The target was Translin from Paramecium.

Target sequence: MFRTNIQDLSYLLKEKETRYTFRKLEKKDVYNTQRLMINAFLSHNPVIQLLQAKEQDIKVLQSIEIFDRIIQENLSFGAFEEGKLVSACLTCDLKTDMQDEGVQPTLVASEIIGIIDILLGKYVASKERDYKEVAYLNHLGTHTDYLRQSLAVVCAYLSIEECRRQGFKQLLTESWHQGTYSTFSKIFTNFDVIKEIHEIREQQVELISLVGQLN

Starting minibinder: MSEEDLRIVKEEVEEAVSSFVEMFRNAVHAGEPAPYREVGGKLLPLGAVMVPVMQVERKMREKGIKFPPALLYELAEEAAIEGFEQYRKEEAQ

Folding the sequences together gives this model.
Amino acid sequence: MFRTNIQDLSYLLKEKETRYTFRKLEKKDVYNTQRLMINAFLSHNPVIQLLQAKEQDIKVLQSIEIFDRIIQENLSFGAFEEGKLVSACLTCDLKTDMQDEGVQPTLVASEIIGIIDILLGKYVASKERDYKEVAYLNHLGTHTDYLRQSLAVVCAYLSIEECRRQGFKQLLTESWHQGTYSTFSKIFTNFDVIKEIHEIREQQVELISLVGQLN
Amino acid sequence: MSEEDLRIVKEEVEEAVSSFVEMFRNAVHAGEPAPYREVGGKLLPLGAVMVPVMQVERKMREKGIKFPPALLYELAEEAAIEGFEQYRKEEAQ
């Protein structure tokens, strides 16, 4: 018998479905997803706040074109209350192009890219990957007024299950703060974790990389 | 990989790194904080290697030029170290 490392959270989905609708994100959701993620990053990501990032700095990683590309891979999920998108999980193939053509990042955006390089380079440097082998969960965000209702947990759970259904073998993600780490701890019973402490803007910041098995 | 493809990759890496150094110089002159971190025993800003890598990867993909990813990273790292060593000399004058 085959054992997975993903906890069954269908009870939580059923509980939250009394108030929220959960579904795959579609092309029509791209703009609202961008607004959700930018606002979430600016409002409650402590590393983004430490860098004093502004919307223009974040759009290098969260542009309409990037989100459209991710969402069209049909691995991303959102939570809706009466048609309003209030939480979302963006996931794509690790090989998906995560940059806009010809865009030069700002200094702050470059620092964000450098932090991602620290985290992802540790897990991907060891070998080449084929398409549909490693899924990359790259954004997780919840509207400020909807925090602590496990909406991100359900969105991530649905996304991870879809990755498994589509044949992905591993899921890679990173966490810059305790909230995101806590979310994945509820979904995975076992996963590889690398924690590193780096000095950013004269403060010690804990950066976390996570790899979960999907089979 | 062909000698021509390698030449193109090196040229694009040097251009991408030079562009990064100029962005960094302009940001510092505008008063933005510019933290350095150690990469390969040298002080580099965060993103000084990976931003050029990403830009060159995209350009080479668009041109249909294939290359070992580790080679691109090595070329970008070497160019970034050299570029920021030169930058620091210029700022000290």
């Amino acid at each position: 018998m085959f054992r997975t490392n993903i906890q069954d959270l269908s009870y939580l989905l059923k509980e939250k479905e009394t108030r929220y609708t959960f579904r795959k994100l579609e092309k029509k959701d791209v703009y609202n997803t961008q607004r959700l993620m930018i606002n979430a990053f600016l409002s409650h990501n402590p590393v983004i706040q430490l860098l004093q990032a502004k919307e223009q700095d974040i759009k290098v990683l969260q542009s309409i074109e990037i989100f459209d590309r991710i969402i069209q891979e049909n691995l991303s999920f959102g939570a809706f209350e009466e048609g309003k998108l209030v939480s979302a999980c963006l996931t794509c193939d690790l090989k998906t192009d995560m940059q806009d053509e010809g865009v030069q990042p700002t200094l702050v955006a470059s620092e964000i890219i450098g932090i991602i390089d620290i985290l992802l380079g540790k897990y991907v440097a060891s070998k080449e990957r084929d398409y549909k082998e490693v899924a990359y969960l790259n954004h997780l965000g919840t509207h400020t007024d909807y925090l602590r209702q496990s909406l991100a947990v359900v969105c991530a759970y649905l996304s991870i299950e879809e990755c498994r259904r589509q044949g992905f073998k591993q899921l890679l993600t990173e966490s810059w703060h305790q909230g995101t780490y806590s979310t994945f701890s509820k979904i995975f019973t076992n996963f590889d974790v690398i924690k590193e402490i780096h000095e950013i803007r004269e403060q010690q910041v804990e950066l976390i990389s996570l790899v979960g098995q999907l089979n | 990989m062909s000698e021509e493809d390698l030449r193109i990759v090196k040229e694009e890496v040097e251009e991408a790194v030079s562009s990064f150094v100029e962005m960094f110089r302009n940001a510092v002159h505008a008063g933005e904080p510019a933290p350095y971190r150690e990469v390969g025993g040298k002080l580099l800003p965060l993103g000084a290697v990976m931003v050029p890598v990403m830009q060159v990867e995209r350009k080479m993909r668009e041109k249909g030029i294939k290359f070992p990813p580790a080679l691109l990273y090595e070329l970008a790292e070497e160019a970034a170290i050299e570029g920021f060593e030169q930058y620091r000399k210029e700022e000290a004058q």

All structures and effects on binding described here were computed rather than measured.

## Variant 1: P33→D + R61→N

Binder P33, in a loop, lay against target R201, while binder R61, in helix 2, formed a salt bridge with target D97. Changing both left the modelled interface about as good as before, and neither change was kept. D33 made a backbone hydrogen bond to R201, and N61 had no consistent partner. Salt bridges appeared from binder R37 to target D117 and from binder R58 to target E65, so gains may have offset losses.

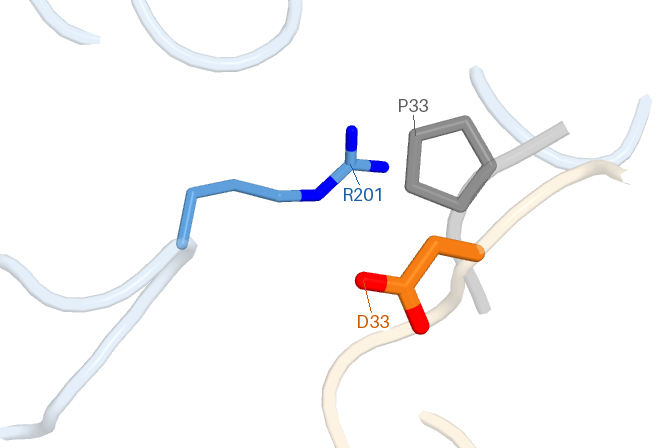
P33→D beside target R201, with the old side chain gray, the new one orange and target residues blue. Dashes in these pictures mark polar contacts in a single prediction; only those that persist from model to model count as bonds in the text.

## Variant 2: Y73→R

In binder helix 3, Y73 hydrogen-bonded to target D117. With arginine in its place, the variant scored above the starting sequence and became the working design. R73 formed a salt bridge with the same aspartate. A positive guanidinium group probably complements that carboxylate better than a neutral hydroxyl does.

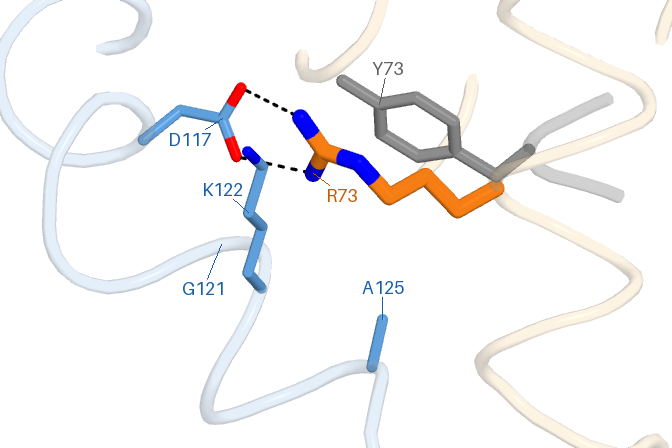
Y73→R with target D117, G121, K122 and A125.

## Variant 3: R37→K

R37, on the binder's first strand, rested against target I118. Lysine here was favored by the calculation and joined R73 in the working design. K37 lay against target H198 and hydrogen-bonded to it. Since the charge was unchanged, the gain may reflect how the slimmer side chain fitted this part of the surface.

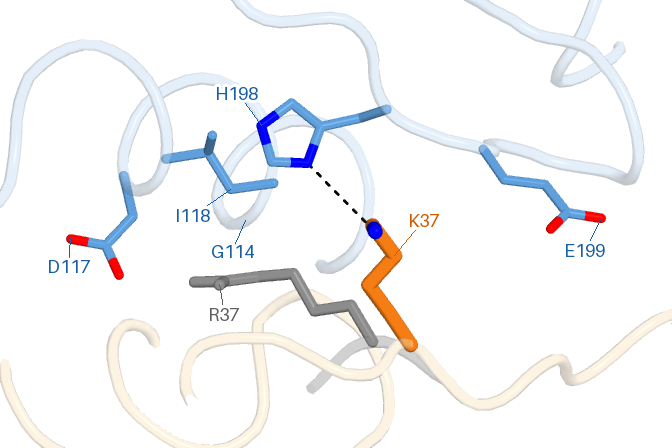
R37→K with target G114, D117, I118, H198 and E199.

## Variant 4: M54→V

M54, in binder helix 2, touched target Q99 and I113 and made a backbone hydrogen bond to Q99. The modelled interaction got weaker with valine, and methionine was retained. V54 still touched Q99 but lost the hydrogen bond and no longer reached I113. The short, branched side chain probably left that hydrophobic residue less well covered.

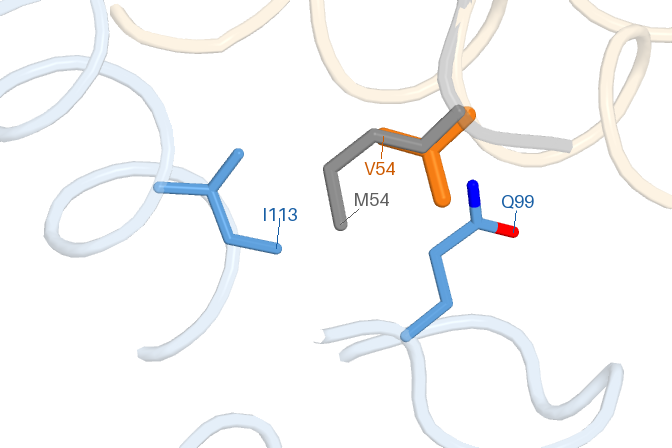
M54→V with target Q99 and I113.

## Variant 5: A27→V

The methyl group of A27, in binder helix 1, sat against target L107. The valine variant was predicted to bind worse and was set aside. V27 also touched L107, but binder M23 lost contact with target T106, and binder K37 with target H198. The extra bulk may have shifted the binder at a spot that alanine already filled.

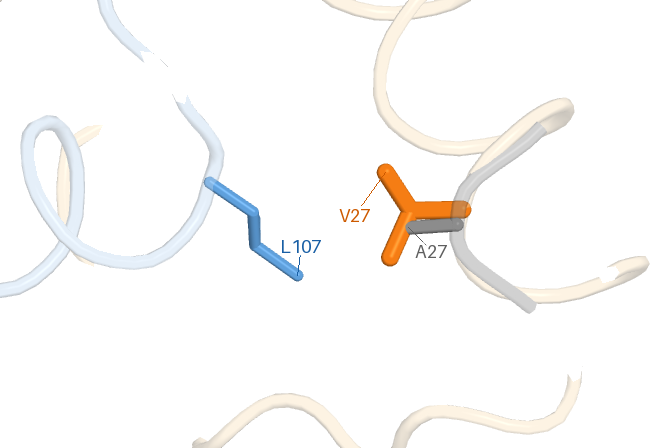
A27→V beside target L107.

## Variant 6: L46→I + G47→Y

These changes were adjacent in a binder loop. L46 lay across target E111, G114 and I118, while G47 only grazed target S110 and G114. The pair scored far below the working design and was discarded. The binder could not be placed reliably on the target, so no new contacts could be assigned. An aromatic ring may not fit where glycine approached the target helix, but its effect could not be separated from that of isoleucine.

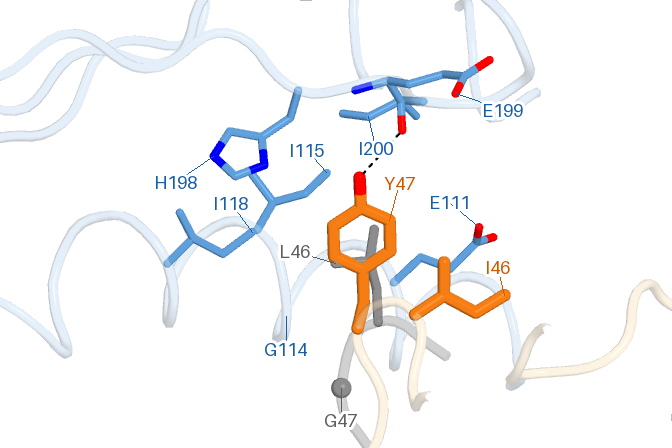
L46→I + G47→Y with target E111, G114, I115, I118 and H198 to I200.

## Variant 7: E32→V

E32, in a binder loop, made only marginal contact with target L107. Valine made essentially no difference to the score, and the working design stayed as it was. V32 was just as peripheral, although a hydrogen bond appeared between binder Q55 and target Q104. The position probably lay too far from the leucine for a small hydrophobic side chain to help.

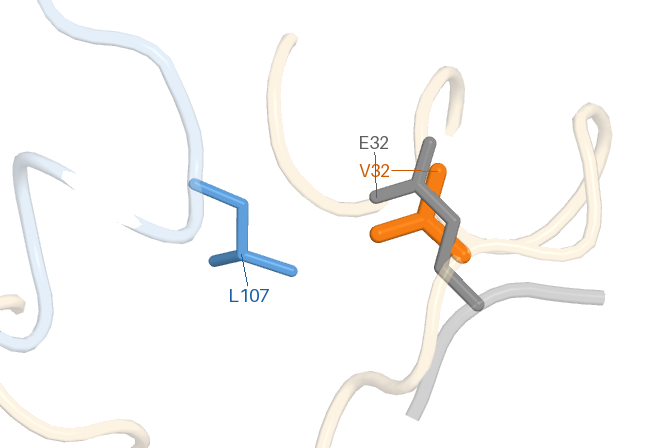
E32→V near target L107.

## Variant 8: R73→Y

This change restored the original tyrosine in binder helix 3, where R73 had a salt bridge to target D117. The modelled interface deteriorated sharply, so arginine stayed. Y73 hydrogen-bonded to D117 and lay along target G121, K122 and A125, while binder M23 lost contact with target T106. The broader contact did not make up for the loss. Together with variant 2, this suggested that charge pairing mattered more here than surface coverage.

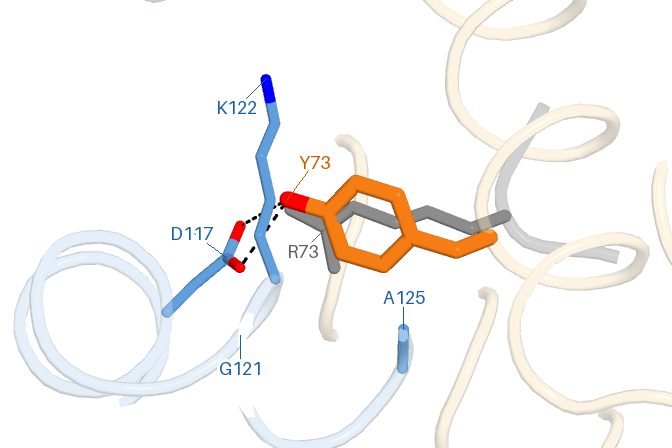
R73→Y with target D117, G121, K122 and A125.

## Variant 9: F20→M

The ring of F20, in binder helix 1, pressed against target S110. Methionine was disfavored by the calculation and was not adopted. M20 only brushed the serine, and binder K37 lost its contacts with target H198. A broad, rigid ring probably filled the space over this small residue better than a flexible chain could.

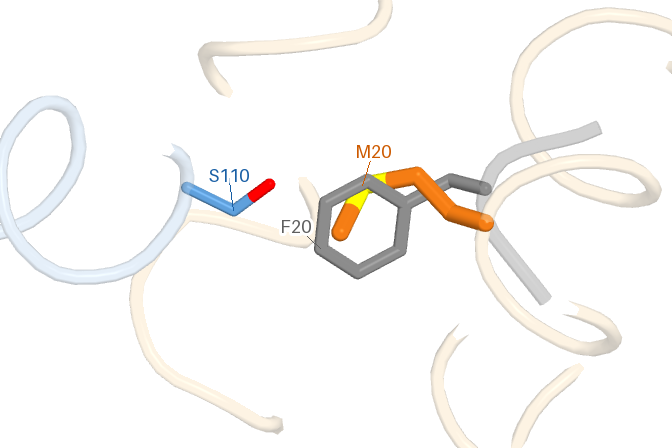
F20→M beside target S110.

## Variant 10: L46→F

Here the binder's loop residue L46, which covered target E111, G114 and I118, was changed alone. Phenylalanine scored below leucine and was dropped. F46 touched E111 and I118 and reached target I115, but lost contact with G114. Glycine leaves a shallow hollow on a helix surface, and the rigid ring may have been unable to settle into it.

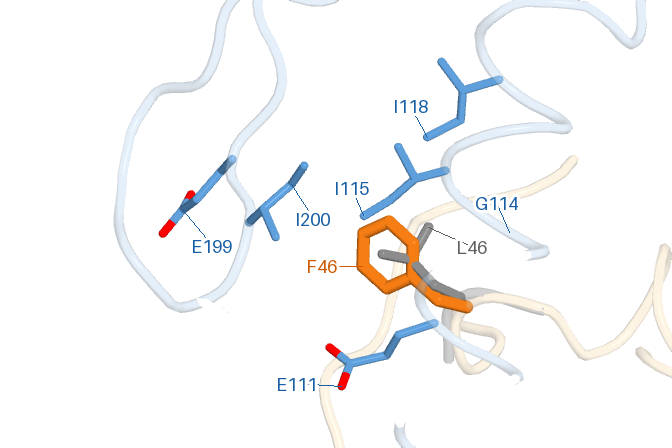
L46→F with target E111, G114, I115, I118, E199 and I200.

## Variant 11: V51→H

V51, in binder helix 2, nestled against target S110 and I113. With histidine the modelled interaction got much weaker, and valine was kept. H51 touched target P105 and S110 but not I113, and binder E57 gained a hydrogen bond to target Q99. The larger, polar ring was probably a poor match for a site suited to a compact hydrophobic group. As in variant 4, the decline accompanied a lost contact with I113.

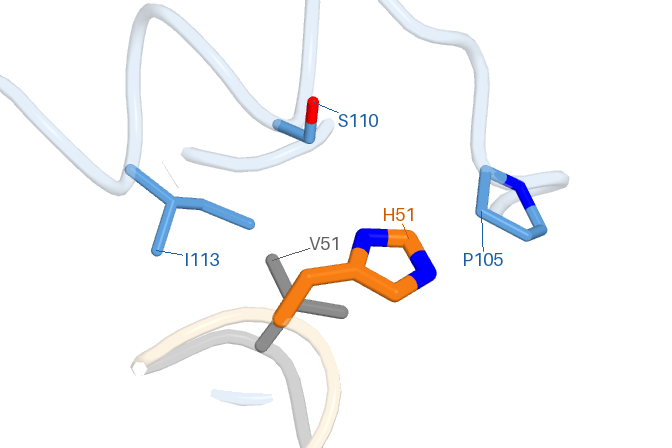
V51→H with target P105, S110 and I113.

## Variant 12: A34→L + R61→H

A34, in a binder loop, skimmed target L107, and R61, in binder helix 2, was salt-bridged to target D97. This variant was predicted to bind much worse and was not carried forward. L34 gained contact with target L107 and E111, but H61 had no stable partner. Binder M23 also parted from target T106, and binder K37 from target H198. Crowding by leucine may have contributed, since variant 1 had lost the same salt bridge without a net penalty, but neither change was tested alone.

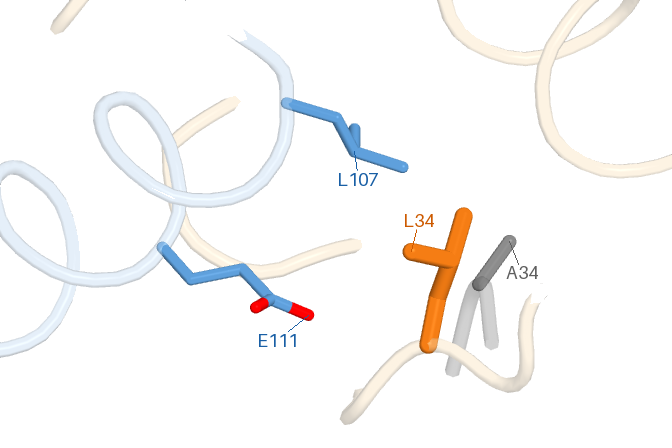
A34→L with target L107 and E111.

## Variant 13: Q55→T + R58→K

Both positions lay in binder helix 2. Q55 lightly touched target Q99 and P105, whereas R58 hydrogen-bonded to Q99 and formed a salt bridge with target E101. The calculation disfavored the pair, leaving the working design unchanged. T55 made no persistent contact, and K58 touched E101 without either polar bond. A looser hold on this target loop was a plausible cause, though it could not be assigned to one change.

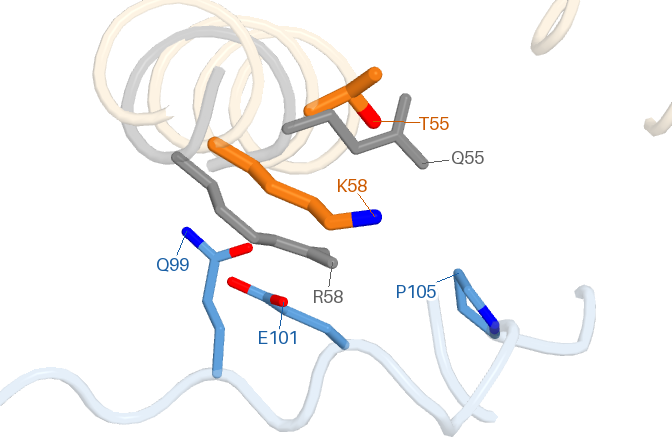
Q55→T + R58→K with target Q99, E101 and P105.

## Variant 14: A34→D + R61→Y

The binder's loop residue A34, at the edge of target L107, was again changed together with R61, the helix 2 partner of target D97. The modelled interface deteriorated, and both original residues were retained. Neither D34 nor Y61 engaged the target consistently, and binder K37 lost target H198. The missing salt bridge, a carboxylate placed near a hydrophobic patch, or both could have been responsible.

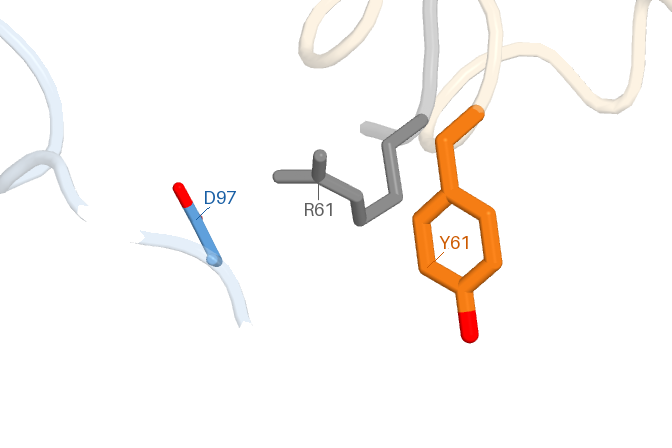
R61→Y near target D97.

## Variant 15: L46→A

This change cut the binder's loop leucine, which spanned target E111, G114 and I118, down to a methyl group. The variant scored far below the working design and was rejected. A46 touched E111 and made a backbone hydrogen bond to target S110, but reached neither G114 nor I118. Binder K37 also lost target H198. The new bond apparently could not replace the nonpolar coverage of the target helix.

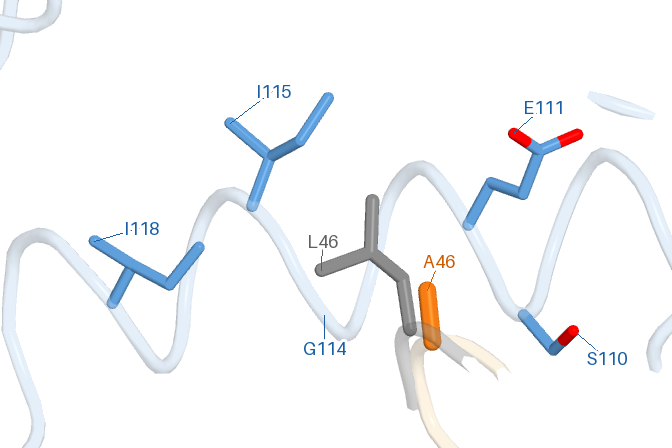
L46→A with target S110, E111, G114, I115 and I118.

## Variant 16: L46→V

Valine, one carbon smaller, replaced the same binder leucine over target E111, G114 and I118. Predicted binding was much worse, and leucine remained. V46 kept E111 and G114 but fell short of I118, and binder K37 again lost target H198. With the alanine and phenylalanine results, this suggested that the site needed both the length to reach I118 and a shape that could lie over G114.

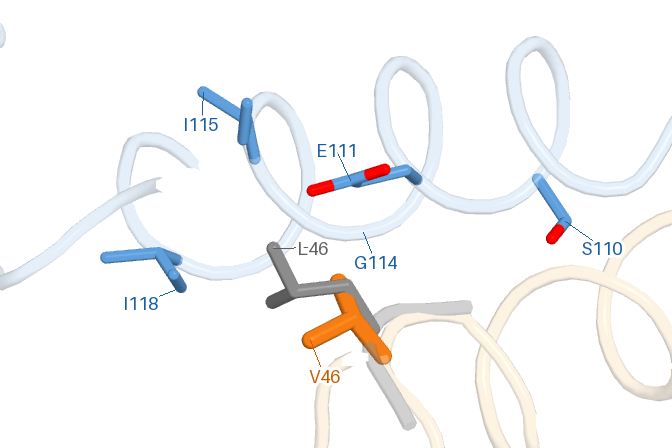
L46→V with target S110, E111, G114, I115 and I118.

## Variant 17: L46→M + R58→H

In the binder loop, L46 covered target E111, G114 and I118; in helix 2, R58 bonded to target Q99 and E101. The modelled interface improved, and both changes entered the working design. M46 kept the leucine's contacts and added target I115, as might be expected of a long, flexible side chain. H58 gave up the salt bridge to E101 but hydrogen-bonded to target D97 while still touching Q99 and E101. Nearby, binder M54 exchanged Q99 for target M98, and binder R61 gained a hydrogen bond to the backbone of target K95. Either change, or both, could have produced the gain.

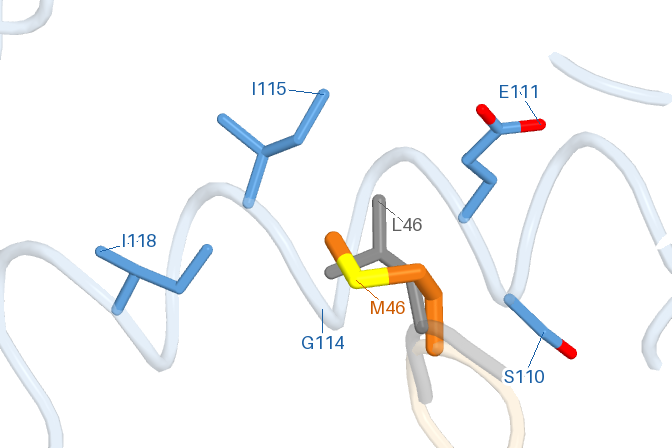
L46→M with target S110, E111, G114, I115 and I118.

## The final design

Variant 17 was the best overall, carrying R37→K, L46→M, R58→H and Y73→R. It scored far above the starting design, and its interface was predicted with confidence.

Final sequence: MSEEDLRIVKEEVEEAVSSFVEMFRNAVHAGEPAPYKEVGGKLLPMGAVMVPVMQVEHKMREKGIKFPPALLRELAEEAAIEGFEQYRKEEAQ

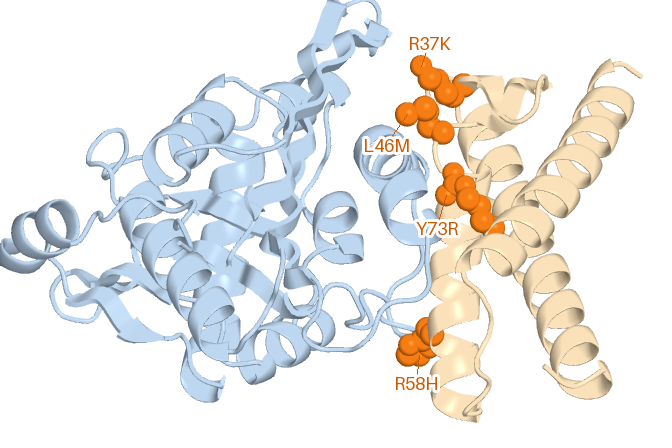
The final complex, with the target pale blue, the binder pale orange and the side chains that differ from the start as orange spheres.

## What the predictions favored

The predictions favored close nonpolar coverage of the target helix running through L107 to I118. Binder position 46 needed a long, non-aromatic hydrophobic side chain, leucine or methionine, lying over target G114 and reaching I118. Compact V51 and long M54 of the binder covered target I113, alongside M50. In binder helix 1, the ring of F20 suited target S110, and small A27 suited target L107, which binder M23 and F24 also touched.

Among polar contacts, the clearest preference was for arginine at binder position 73, opposite target D117. Lysine was preferred to arginine at binder position 37, although it lay against target I118 rather than H198 in the final model, leaving the reason uncertain. Binder H58 and R61 engaged target D97, but neither was tested by a single change.

The calculation argued against short or aromatic residues at binder position 46, tyrosine at 73, histidine at 51, valine at 27 or 54, and methionine at 20. Pairs that replaced binder G47 or A34 were also disfavored, with the blame unresolved. Overall, matching shape and charge appeared to matter more than simply touching more of the target.